# Substitutions in a minibinder against a DUF3558 protein

The target is a DUF3558 domain-containing protein from Rhodococcus kyotonensis. Its binding site combines β-strands with surrounding loops.

Target sequence: MRARQLGTWMAALTLVVGCNQPADGTANREPSTAAKQFDPCSIPDDAIAAAGLDPATRSAGAGNGLTTPGWQICSWDGPSGDAWYYYSISFSMNHDLEEIRLQPGNVDHSEIEFAGRVGLQYRMDLRERLSVCNIAFDTQAGVAAVMASSFRASQTKGDLCEIVRQHTEQLHGVFPAS

The starting design is a helical minibinder of 74 residues: NEDEEKAQEILQQIIDVALKILDQDDDDVDEDDVELFLELVEEHEKISGAHHKVIVFLLLELASMPSVYKILKR

The site's strands include target residues I73, Y86 and M147, and its loops include A62–T68, M124–L130 and F151–R152. All structures and binding outcomes here are computational estimates, and none has been measured. Each candidate is built from and compared with the template, the best design so far.

## I15F

I15F is predicted to weaken binding. In the binder's first helix, I15 rests against target N64. The larger phenylalanine meets target L66 instead, while binder F57 loses target T68 and binder L60 loses target L130. The ring may therefore disturb the seating of helix 3. The starting design remains the template.

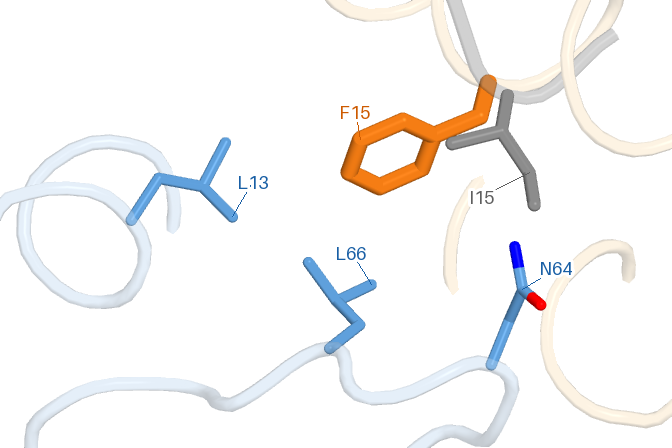
I15F near target L13, N64 and L66, with the old side chain gray, the new one orange and target residues blue. These views use one predicted model apiece and draw its polar contacts as dashes; the discussion ignores those that don't recur across predictions.

## L60M

The next candidate carries L60M, and its predicted affinity is about the same. Binder L60, in helix 3, lies against target M124, L130 and M147. Methionine keeps M124 and M147 and trades L130 for W9, which suggests an even exchange between similar hydrophobic side chains. The substitution is not adopted.

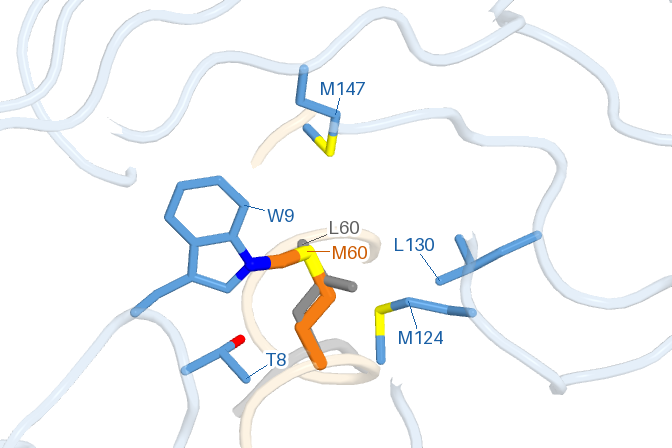
L60M with target W9, M124, L130 and M147.

## L22Q+L60S

With L22Q+L60S, the binder is expected to bind much as before. Position 22, in helix 1, goes from having no stable contact to grazing target L13. The small serine at 60 retains target M124 but gives up L130 and M147. A large hydrophobic residue thus seems dispensable there, although new contacts, from binder I15 to target L66 and binder V54 to target G63, may compensate. The template is unchanged.

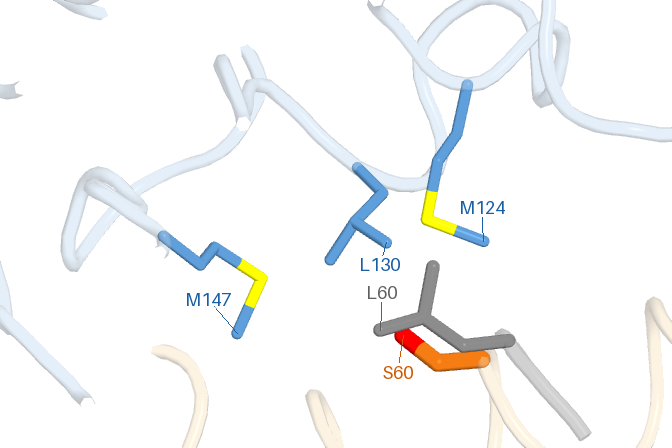
L60S with target M124, L130 and M147.

## A63W

Compared with the template, the A63W candidate ranks lower for predicted binding. Binder A63, in helix 3, sits against target M124 and L126. Tryptophan keeps L126, leaves M124 and reaches G105 and D125, while binder Y69 loses its contact with L126. The bulky indole plausibly intrudes on a surface that Y69 already uses. Alanine stays.

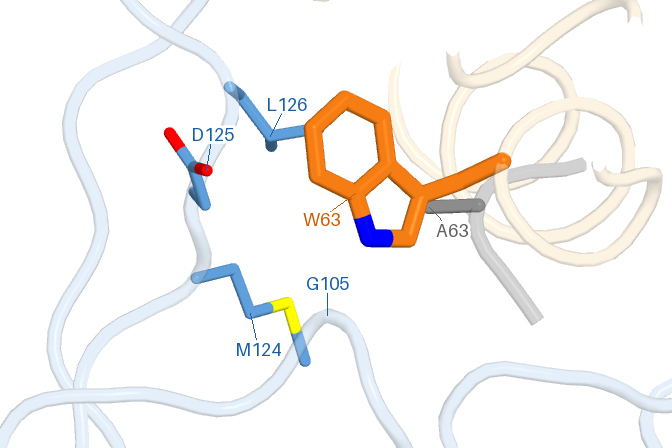
A63W with target G105, M124, D125 and L126.

## D25Y+L38Q

As a result of D25Y+L38Q, predicted affinity decreases. Binder loop residue D25 only brushes target R2, whereas tyrosine lies against both M1 and R2. In helix 2, binder L38 leans on target R129, but glutamine loses that contact and merely skims R127. Leucine suits the aliphatic stem of an arginine, so its removal is a plausible cause, though the pair does not isolate it. Neither substitution is kept.

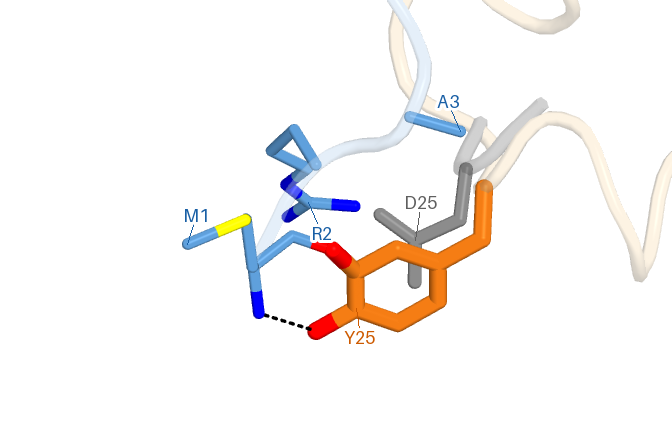
D25Y with target M1, R2 and A3.

## K53F

K53F improves predicted binding. Binder K53, in helix 3, forms a salt bridge with target D77 and touches Y86. Phenylalanine gives up the salt bridge but settles against target A62, S75, Y86, S88 and M147. The binder backbone at 51 and 53 also gains hydrogen bonds to Y86. Covering the strands with an aromatic ring appears to be worth more than the ion pair, which must compete with water. This candidate becomes the template.

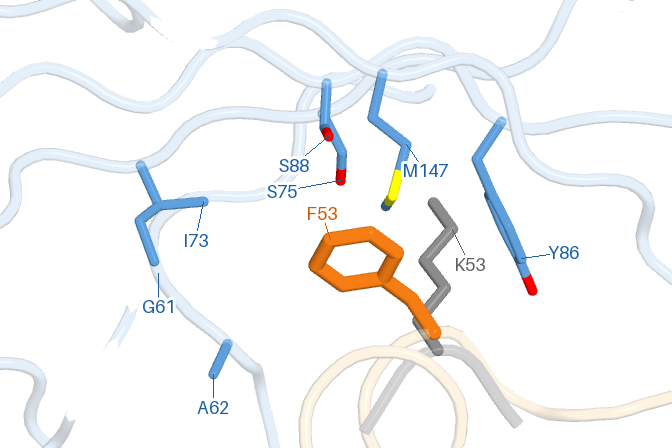
K53F with target A62, S75, Y86, S88 and M147.

## V54T+F57I

For V54T+F57I, both in helix 3, the computed affinity is higher. Binder V54 touches target A62 and L66. Threonine is similar in size but carries a hydroxyl, and it hydrogen-bonds to target N64 and the backbone of A62. Binder F57 spans target M10, A62, L66, T68 and I73, whereas isoleucine touches only A62. Meanwhile, binder F53 gains I73 and releases A62 and M147.

The gain may reflect polar pairing with the loop, more room for F53, or both. The pair is carried forward.

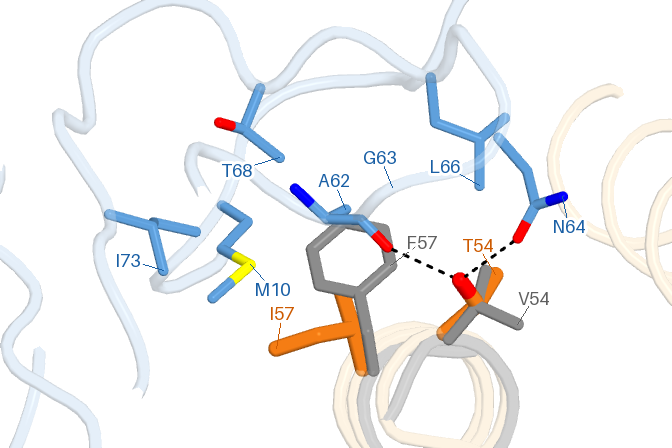
V54T+F57I with target A62, N64, L66, T68 and I73.

## H52S

With H52S, the binder is predicted to hold the target less tightly. H52, in the loop before helix 3, makes only glancing contact with target N64 and Y86. Serine hydrogen-bonds to target Q103, but with the binder in a different pose. Histidine may help shape the loop for the template's orientation despite touching little itself, and it is retained.

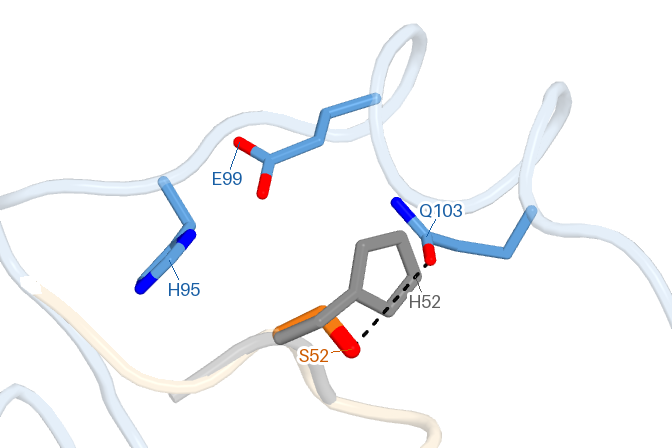
H52S with target H95, E99 and Q103, the old binder superimposed on the new pose.

## E45Q+Y69F

Set against the template, E45Q+Y69F ranks far lower for predicted binding. Binder E45, in helix 2, skims target R152 and A153, and glutamine makes no lasting contact. Binder Y69, in helix 4, lies against target G105 and L126 and hydrogen-bonds to the backbone of D125. In the candidate the binder is repositioned, with F69 on a different target loop, at G63, N64 and L66. Losing the tyrosine hydroxyl may release an anchor, though E45Q could contribute. The template stands.

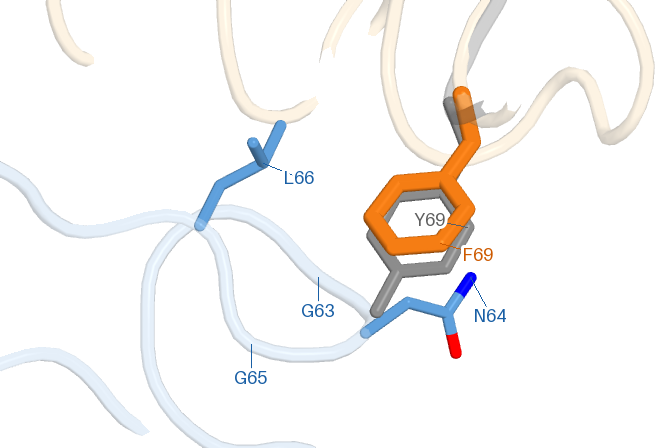
Y69F with target G63, N64, G65 and L66, the old binder superimposed on the new pose.

## D27E+Y69A

Following D27E+Y69A, modelled affinity falls sharply. Binder loop position 27 has no consistent target contact with either acid. Alanine at 69 loses all of the tyrosine's contacts, and binder K73 still touches target D125 but no longer forms a salt bridge. Although neither replacement of Y69 is tested alone, together they suggest that tyrosine secures helix 4. Both substitutions are discarded.

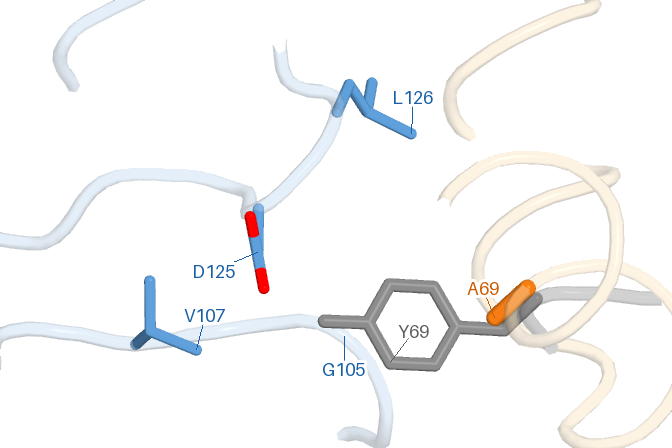
Y69A with target G105, V107, D125 and L126.

## H51I+L60Q+E61K

H51I+L60Q+E61K strengthens predicted binding. At binder loop position 51, isoleucine loses histidine's hydrogen bond to the target R129 backbone, preserves the backbone bonds to Y86 and F151, and adds nonpolar contact with F151. Glutamine at 60 keeps target M124 and M147 but not L130. Position 61 stays peripheral, grazing target T67 and T68 instead of T8, M10 and L13.

The fit of isoleucine against F151 is a reasonable explanation, but the effects cannot be separated. All three substitutions enter the template.

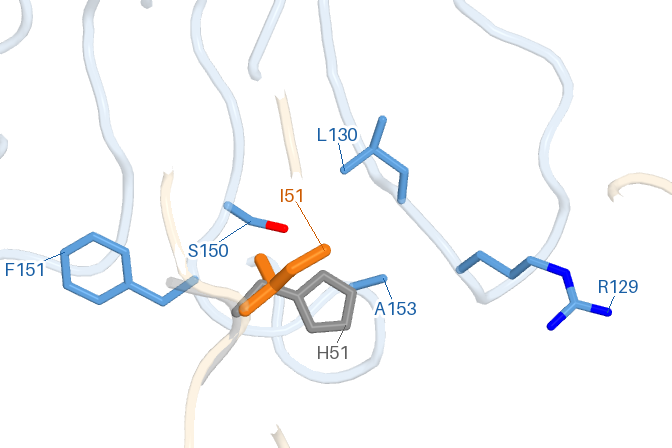
H51I with target R129, L130, S150 and F151.

## E45A+F53Y+Q60R

This candidate combines E45A+F53Y+Q60R, and its predicted affinity is much lower. In the template, binder E45 brushes target F151 and R152, F53 covers target I73, S75, Y86 and S88, and Q60 meets target M124 and M147. The candidate cannot be placed reliably, so no new contacts explain the result. Burying a hydroxyl at 53 or a charge at 60 could be costly. None of these substitutions is kept.

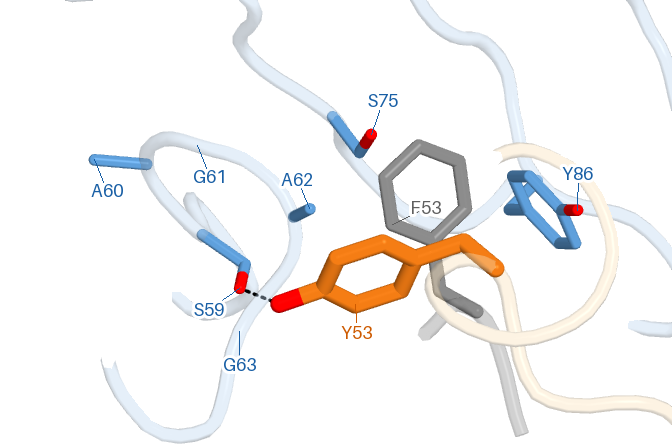
F53Y with target G61, A62, S75 and Y86.

## T54L+R74E

With T54L+R74E, the binder is expected to bind far more weakly. Binder T54 hydrogen-bonds to target A62 and N64 and touches L66, while the backbone of the binder's terminal R74 bonds to target R127. The candidate's pose is too uncertain to interpret. In principle, leucine cannot replace threonine's hydroxyl and may crowd the loop, and glutamate reverses a charge beside the salt bridge from binder K73 to target D125. The template is retained.

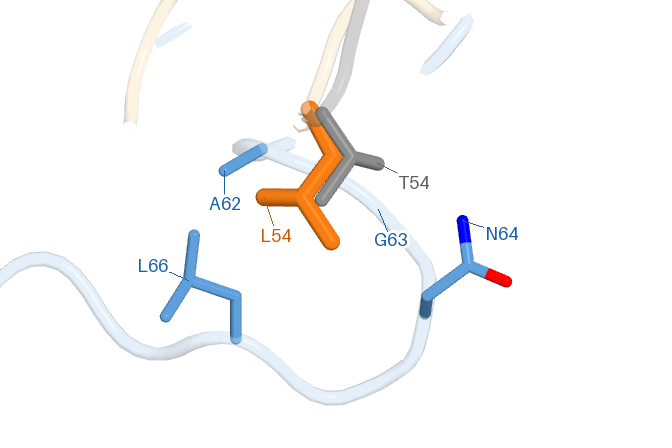
T54L with target A62, G63, N64 and L66, the candidate superimposed on the template's pose.

## L38M+Q60E+K73R

Relative to the template, L38M+Q60E+K73R ranks much lower for computed binding. Methionine at 38 preserves contact with target R129, and arginine at 73 preserves the salt bridge to target D125 and the backbone bond to R127. Glutamate at 60 keeps target M124 but loses M147, and binder I51 no longer nestles against target F151. A charge beside nonpolar methionines is a likely penalty, although the conservative substitutions may also matter. The candidate is set aside.

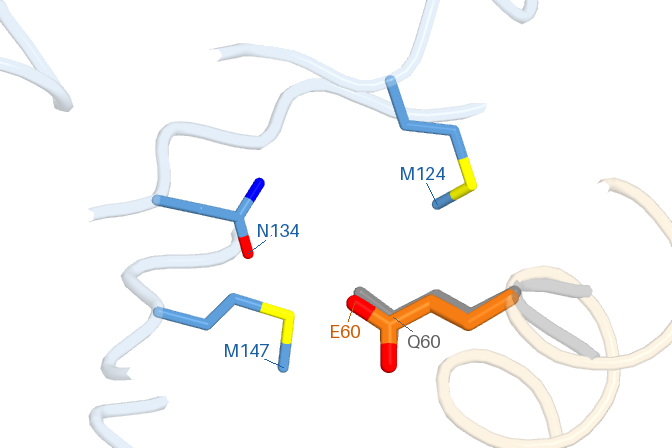
Q60E with target M124, N134 and M147.

## L38A

As a result of L38A, predicted affinity drops steeply. Alanine loses leucine's contact with target R129 and only grazes R127. The effect spreads: binder A50 leaves target F151, and binder I51 meets R129 while losing its backbone hydrogen bonds to Y86 and F151. Leucine appears to brace this part of the interface, consistent with the earlier decline in the candidate containing L38Q. Leucine stays.

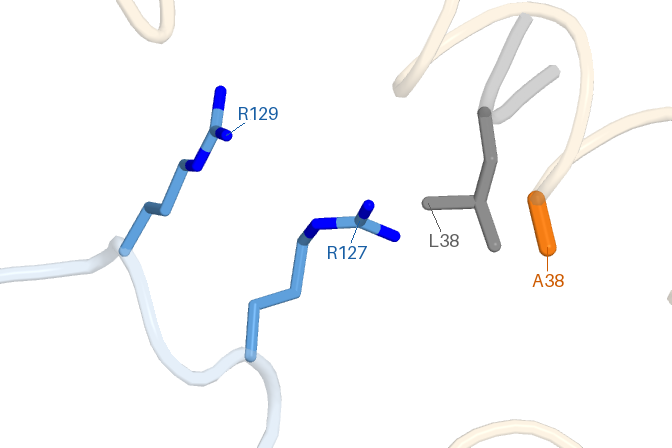
L38A with target R127 and R129.

## The design carrying H51I+K53F+V54T+F57I+L60Q+E61K

The best design overall ranks far above the start for predicted binding, and its interface is modelled with confidence.

Final sequence: NEDEEKAQEILQQIIDVALKILDQDDDDVDEDDVELFLELVEEHEKISGAIHFTIVILLQKLASMPSVYKILKR

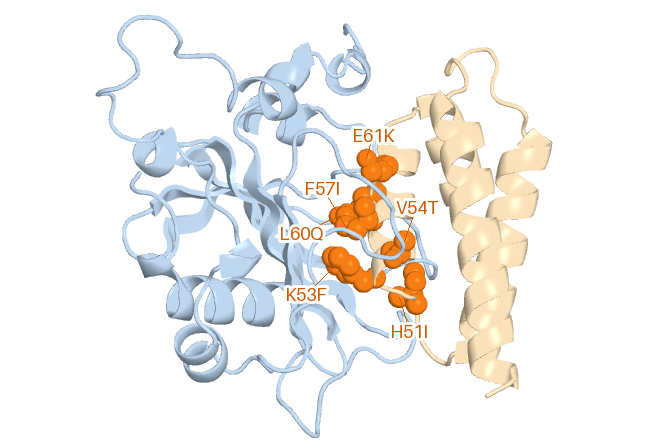
The final complex, with the target pale blue, the binder pale orange and side chains that differ from the start as orange spheres.

## What the predictions favor at this site

On the target's strands, the predictions favor phenylalanine at binder position 53, the only gain traced to a single substitution. Nearby, they favor a small hydrogen-bonding threonine at 54 paired with isoleucine at 57, facing the target's A62–L66 loop. The preferred binder loop keeps H52 and places isoleucine at 51, with its backbone bonded to target Y86 and F151.

Along the target's M124–L130 loop, they favor leucine at 38 against R129, tyrosine at 69 against L126, and lysine at 73 paired with D125. Position 60 accepts varied uncharged side chains, whereas both candidates with a charge there, each carrying other substitutions, fare much worse.

The predictions disfavor bulky aromatics at 15 and 63, alanine at 38 and serine at 52. Less certainly, because the evidence comes from combined substitutions, they also disfavor tyrosine at 53, leucine at 54 and the loss of tyrosine at 69.